The target was the ribonuclease P protein component from Clostridia.

Target sequence: MLTRVRRITASKDFRRVYRAGHKVSGKLLKLYHLVNQQPYTRFGYSISKKVGKAVKRNRLKRRLREICRQHLASFHPGLDVVIVAREQAVEAPYEELEKEVLNLGRWGKILVNRESEIID

Starting antibody Fv, with heavy (HC) and light (LC) chains each numbered sequentially: VH: EVQLVQSGAEVKKPGSSVKVSCKASGGIFSNYAFSWVRQAPGQGLEWMGVIIPLWDYTNYAQKFQGRVTITADESTSTAYMELSSLRSEDTAVYYCARSVGSPARFYALGYWGQGTLVTVSS VL: NFMLTQPHSVSESPGKTVTISCTRSSGSIGDYLVQWYQQRPGSAPTTVIYDNSKRPSGVPDRFSGSIDSSSNSASLTISGLKTEDEADYYCQSVGDYDEGIVFGGGTKLTVL

This is the structural model for those sequences.
Amino acid sequence: MLTRVRRITASKDFRRVYRAGHKVSGKLLKLYHLVNQQPYTRFGYSISKKVGKAVKRNRLKRRLREICRQHLASFHPGLDVVIVAREQAVEAPYEELEKEVLNLGRWGKILVNRESEIID
Amino acid sequence: EVQLVQSGAEVKKPGSSVKVSCKASGGIFSNYAFSWVRQAPGQGLEWMGVIIPLWDYTNYAQKFQGRVTITADESTSTAYMELSSLRSEDTAVYYCARSVGSPARFYALGYWGQGTLVTVSS
Amino acid sequence: NFMLTQPHSVSESPGKTVTISCTRSSGSIGDYLVQWYQQRPGSAPTTVIYDNSKRPSGVPDRFSGSIDSSSNSASLTISGLKTEDEADYYCQSVGDYDEGIVFGGGTKLTVL
Repeated sequence: MLTRVRRITASKDFRRVYRAGHKVSGKLLKLYHLVNQQPYTRFGYSISKKVGKAVKRNRLKRRLREICRQHLASFHPGLDVVIVAREQAVEAPYEELEKEVLNLGRWGKILVNRESEIID
Repeated sequence: EVQLVQSGAEVKKPGSSVKVSCKASGGIFSNYAFSWVRQAPGQGLEWMGVIIPLWDYTNYAQKFQGRVTITADESTSTAYMELSSLRSEDTAVYYCARSVGSPARFYALGYWGQGTLVTVSS
Repeated sequence: NFMLTQPHSVSESPGKTVTISCTRSSGSIGDYLVQWYQQRPGSAPTTVIYDNSKRPSGVPDRFSGSIDSSSNSASLTISGLKTEDEADYYCQSVGDYDEGIVFGGGTKLTVL
């Protein structure tokens, strides 16, 4: 079982997820997901310079990464997941960001169902 | 008890289409990926494509692009494969296969149907 | 796209061990996962190995799978051969996003 969060880093991989992936949108965030054909899920974070200054963008990215780390076991393996911050996310409380990540995951149907965990 | 039960054998004329069904039991249908694999007489296994109903995701082998359509009906727990513009070289046994687990693990075919013989002859 | 190459046939005596190779033509075999399927004459395939080395429930532990990155190959090893192991064996892997699933050409195992 994978024990660490894997990240999407290559620009080509972000573009593939945007082009071919499924999108769900919320008030604070957008979430894209695409099957990646690997045994583990990878997370990417996109925070445009339009969202805020570097200090605030880095803080937001760190908070989103921590949310995904804490809930890693809740996500289906084998997905490339990109979280895109909307302007309203910069000043949002951590709890609201966390709630929205999980809600978008449920809406996108990428959170693990207990019955789907029974393999073999 | 995972079980994949396919529709019966078919005899088809060149130029026509065939639609094979695969009724799945054991688990929640939308939580899995369903692939179609064919085997011509005396030949090896050839992957045709996959559907992941939960995410409305399909992917077809390049050889079959434009001729194959894979669909699913969650209400009946049934996957379908339709192959059009049939030729004699499409004579084969067509298998459905379900993923071992998570739908994103479509690459691991855990369970297989009994196969459906499609014979294309004039 | 990539190819998986298997020997056409292998044979071995009951009680012995056989290894069937599966060589990947492009991309590192260690970056993808390999499955193995058994097909007895007249029957549908069954899965004997998935995710390189895992056995589905009901598959005896005398079936094992391994990866060798230096030769860019996977291997299915069957120890304590039984006559019922006589079958065709297919390896299978996956490519990048648009390549999907690829099967090897198959290996006929004869148990003499």

All structures and outcomes here were computed, and none was confirmed by experiment.

## Round 1: LC D31Y

LC D31Y, in CDR-L1, left predicted binding about the same. The aspartate had only grazed target Q38, whereas the tyrosine rested against it. The fuller contact brought no evident benefit, so the starting design remained the running best.

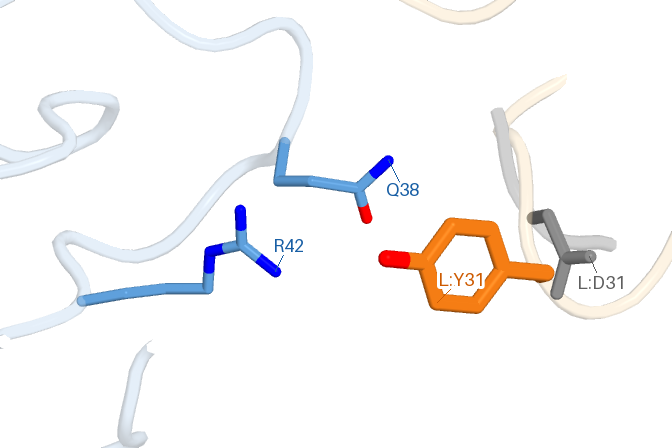
LC D31Y is shown near target Q38 and R42, with the old side chain gray, the new one orange and target residues blue. Dashes in these pictures mark polar contacts in a single prediction; some don't hold up in repeat predictions, and the text doesn't count them.

## Round 2: HC V100L + LC V94Q

HC V100L + LC V94Q scored about level with the running best and was not kept. In CDR-H3, valine had brushed target D120, and leucine extended that faint contact to I118 and I119. In CDR-L3, glutamine traded valine's packing against target Q37 for a hydrogen bond to its backbone.

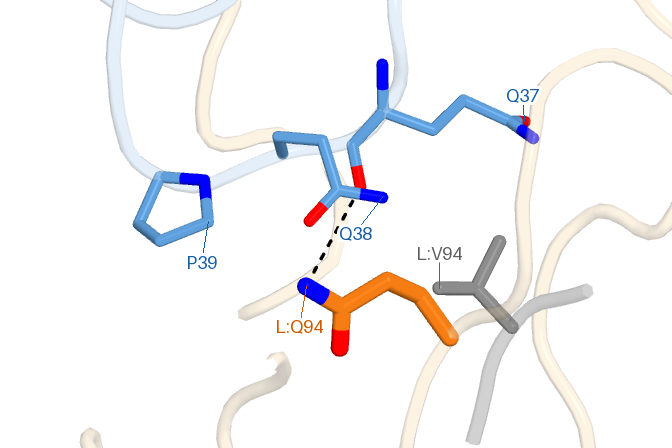
LC V94Q is shown with target Q37, Q38 and P39.

## Round 3: LC D31K + D96Y

LC D31K + D96Y was predicted to strengthen binding and became the running best. The lysine only skimmed target Q38 and P39. In CDR-L3, LC D96 had hydrogen-bonded to target Q37 through its backbone, whereas the tyrosine bonded to target D13 and R16 and lay against the arginine. LC Y32 also gained contact with target Q37. A neutral, polar ring plausibly suited this oppositely charged pair, but neither change was tested alone.

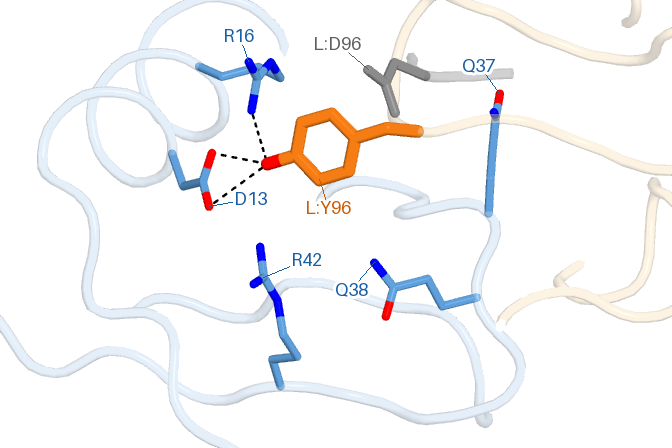
LC D96Y is shown with target D13, R16, Q37, Q38 and R42.

## Round 4: HC Y57R

HC Y57R, in CDR-H2, ranked worse and was dropped. The tyrosine had rested on target V35, while the arginine met target H22 and hydrogen-bonded to the A20 backbone. CDR-H3 gained contacts, but HC W55 lost target H76, and LC Y32 lost target Q37 and Q38. The lost aromatic packing may have outweighed the gains.

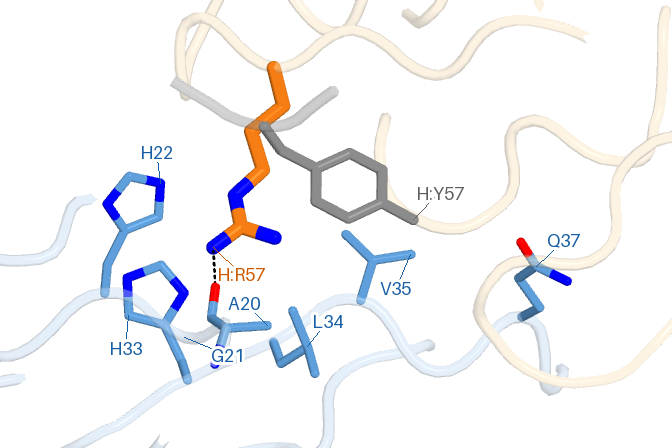
HC Y57R is shown with target residues including A20, H22 and V35.

## Round 5: HC N31Q

HC N31Q, in CDR-H1, made little difference to predicted binding and was not carried forward. The longer amide turned a packing contact with target S116 into a hydrogen bond, while LC Y32 lost target Q37. Hydrogen bonds compete with water, which may explain the lack of benefit.

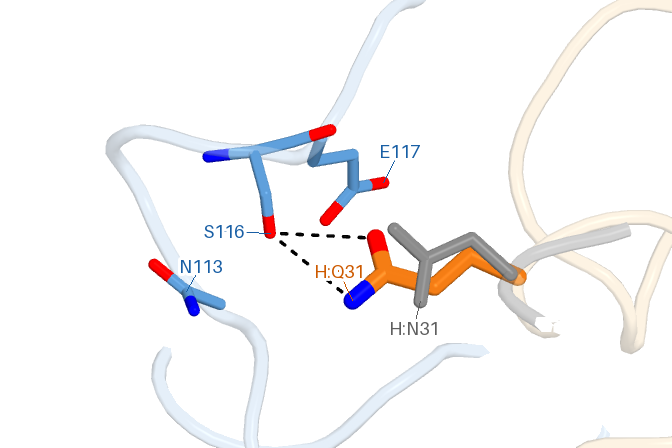
HC N31Q is shown with target N113, S116 and E117.

## Round 6: LC Y32F

LC Y32F, in CDR-L1, ranked about the same, so the tyrosine stayed. Without its hydroxyl, the ring kept target Q38 but lost Q37. LC Y96 also gave up its hydrogen bond to target D13 and its packing against R16, suggesting that these contacts were dispensable here.

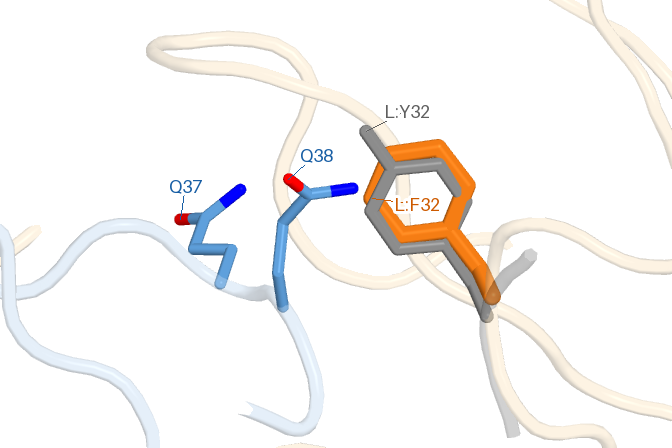
LC Y32F is shown beside target Q37 and Q38.

## Round 7: HC F106Y

HC F106Y, in CDR-H3, was predicted to boost binding and joined the running best. The ring still lay against target V35 and Q37, and the residue now also hydrogen-bonded to Q37. Adding a polar partner for the glutamine while preserving the ring probably helped.

The surroundings adjusted too. HC R105 gained target P39, HC Y107 gained target Q37, and HC S102 moved its hydrogen bond from target H76 to the P77 backbone. HC W55 and Y57 both lost target V35.

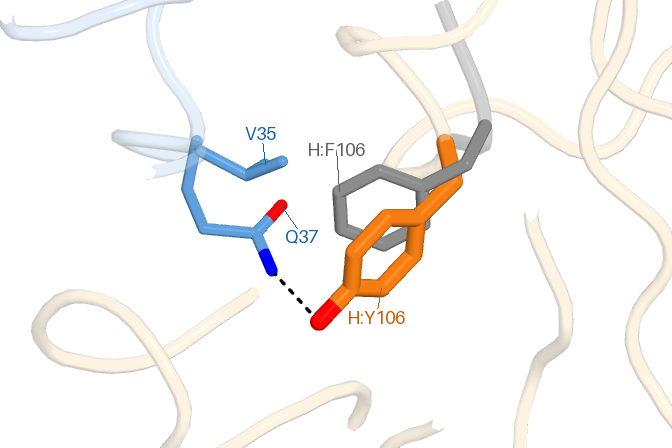
HC F106Y is shown with target V35 and Q37.

## Round 8: LC Y32H

LC Y32H gave a poorer predicted binder and was discarded. Histidine hydrogen-bonded to target Q38 in place of tyrosine's packing against Q37 and Q38. Among other shifts, LC K31 lost its backbone hydrogen bond to target Q38. Since phenylalanine had been tolerated earlier, this position seemed to prefer a larger, less polar ring than histidine's.

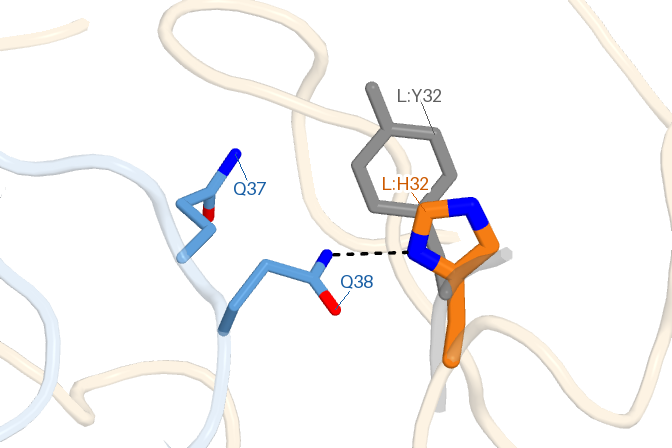
LC Y32H is shown beside target Q37 and Q38.

## Round 9: HC V100R

HC V100R scored below the running best and was not kept. Arginine made fuller contact with target D120 than valine had, but formed no salt bridge, and the antibody shifted on the target. Although new contacts appeared, HC L54 lost its packing against target K109, and HC W55 and S102 lost their hydrogen bonds to the target backbone. Leucine had been tolerated in round 2, so arginine's length or charge may have caused the disruption.

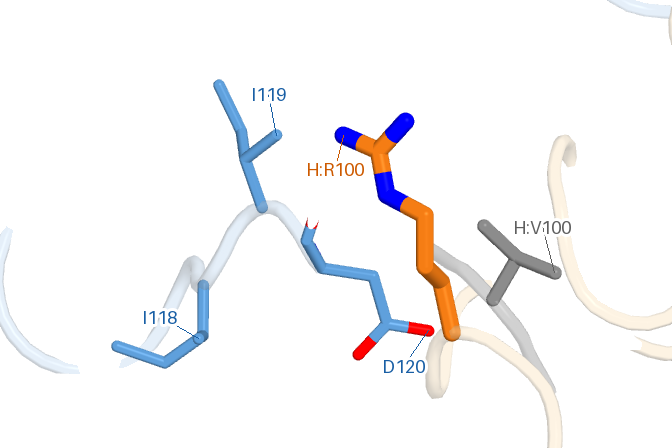
HC V100R is shown with target I118, I119 and D120.

## Round 10: LC D98E

With LC D98E, in CDR-L3, predicted binding was essentially unchanged, and the aspartate stayed. Both acids formed a salt bridge with target R16, so charge appeared to matter more than length. Neighboring LC Y96 and Y97 lost some packing, while HC W55 regained target V35.

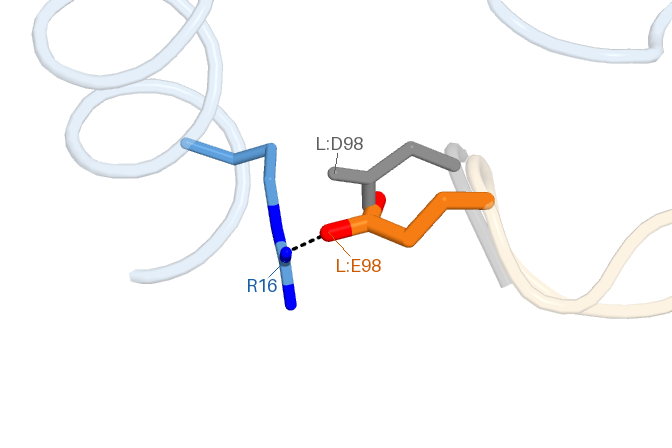
LC D98E is shown beside target R16.

## Round 11: HC W55Y

HC W55Y, in CDR-H2, was predicted to weaken binding and was dropped. Tyrosine preserved the contacts with target L79, K109 and I110, but lost H76 and the hydrogen bond to the K109 backbone. Tryptophan's broad indole, with its ring NH donor, apparently fitted this patch in a way tyrosine could not match.

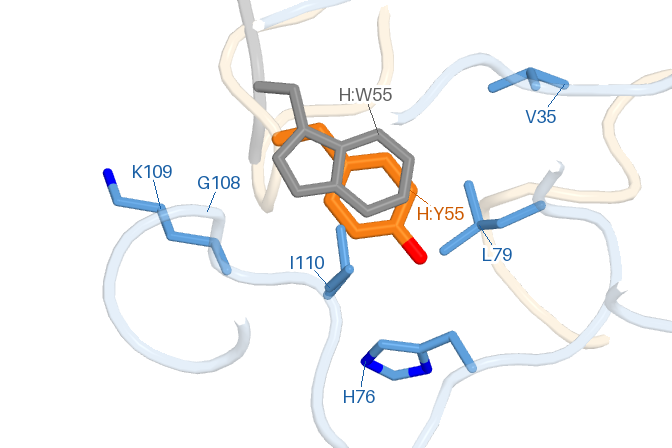
HC W55Y is shown with target residues including H76, L79, K109 and I110.

## Round 12: HC Y32I

HC Y32I, in CDR-H1, ranked alongside the running best and was not adopted. Neither side chain touched the target consistently, which probably explains the indifference. Elsewhere, HC W55 gained target V35 and HC P103 lost target H76.

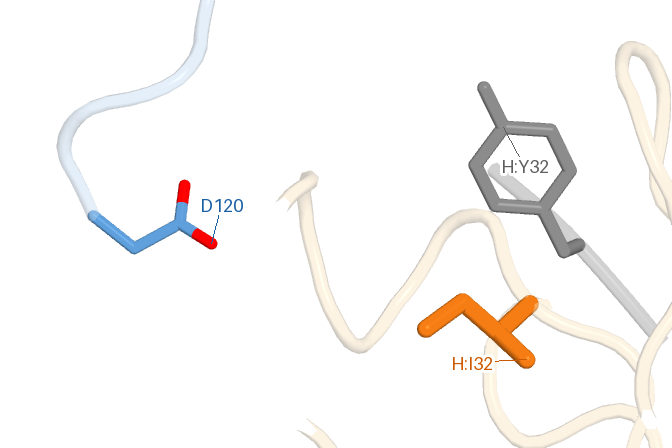
HC Y32I is shown with target D120.

## Round 13: HC A104I + LC Y97F

HC A104I + LC Y97F ranked far worse and was discarded. In CDR-L3, the tyrosine had nestled among target D13, R16, V17, L34, N36 and D80, hydrogen-bonding to R42 and D80 and, through its backbone, to Q37. Phenylalanine retained only target L34.

In CDR-H3, the bulkier isoleucine kept target G78 and L79 but exchanged V35 for H76 and P77, and the antibody settled in a different position. The missing hydroxyl, the added bulk or both could have been responsible.

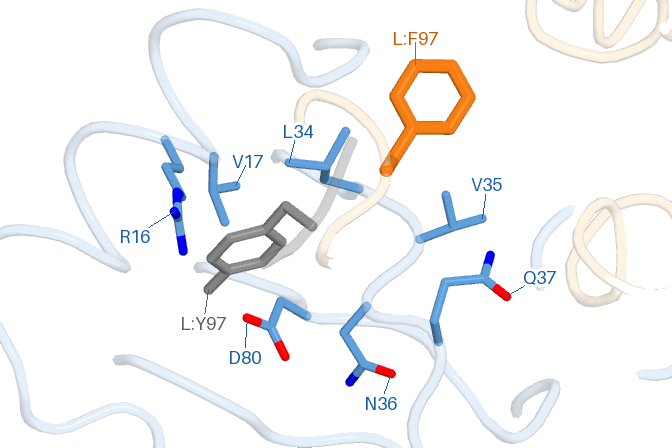
LC Y97F is shown with target residues including R16, L34, Q37 and D80.

## Round 14: HC Y57A + LC Y97F

HC Y57A + LC Y97F was predicted to diminish binding greatly, so the running best stood. Alanine scarcely reached target H22, where the tyrosine had rested. LC F97 touched target R16, A20 and L34 and kept its backbone bond to Q37, but the bonds to R42 and D80 vanished again. LC D98 also lost its salt bridge to target R16.

Both large drops involved LC Y97F, suggesting that the hydroxyl anchored CDR-L3, although the accompanying changes prevented a firm attribution.

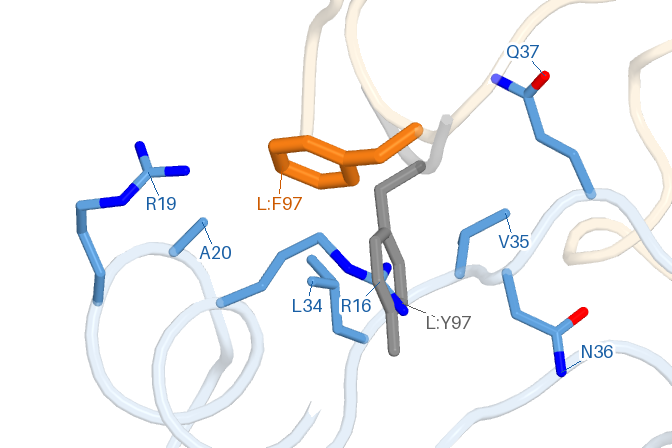
LC Y97F is shown with target residues including R16, A20, L34 and Q37.

## Round 15: HC R105I

HC R105I, in CDR-H3, scored above the running best and was kept. Isoleucine retained arginine's contacts with target P39 and P77 and added G78, while HC W55 gained a hydrogen bond to the backbone of target G108. A compact hydrophobic side chain probably suited this proline and glycine surface better than a long, charged one.

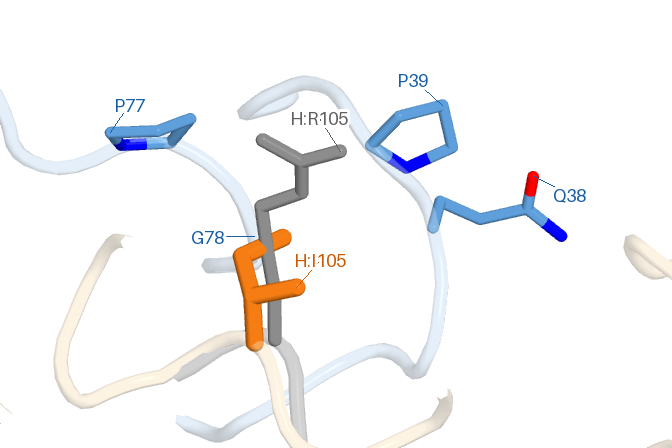
HC R105I is shown with target Q38, P39, P77 and G78.

## The final design

The overall best carried LC D31K + D96Y and HC R105I + F106Y. It ranked far better than the start, and its interface was predicted with confidence.

Final sequence: VH: EVQLVQSGAEVKKPGSSVKVSCKASGGIFSNYAFSWVRQAPGQGLEWMGVIIPLWDYTNYAQKFQGRVTITADESTSTAYMELSSLRSEDTAVYYCARSVGSPAIYYALGYWGQGTLVTVSS VL: NFMLTQPHSVSESPGKTVTISCTRSSGSIGKYLVQWYQQRPGSAPTTVIYDNSKRPSGVPDRFSGSIDSSSNSASLTISGLKTEDEADYYCQSVGYYDEGIVFGGGTKLTVL

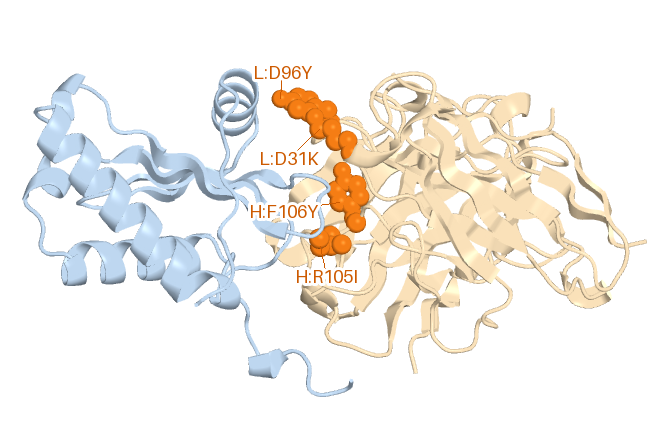
The whole final complex is shown with the target pale blue, the binder pale orange and the side chains that differ from the start as orange spheres.

## What this target wants

The predictions favored aromatic and hydrophobic side chains around the target's Q37 to P39 loop: a hydrogen-bonding tyrosine at HC 106, isoleucine at HC 105 against target P39 and P77, and tyrosine or phenylalanine at LC 32. They also favored tryptophan at HC 55, against target L79, K109 and I110.

On the charged patch formed by target D13, R16, R42 and D80, the best-ranked designs kept tyrosine at LC 97 and an acid at LC 98. Tyrosine at LC 96 was favored jointly with lysine at LC 31.

The predictions disfavored arginine at HC 57 or 100, histidine at LC 32, tyrosine at HC 55 and, most sharply, the combinations that removed the LC Y97 hydroxyl. A new hydrogen bond alone was no guarantee of a better rank, especially when it came at the cost of existing aromatic packing.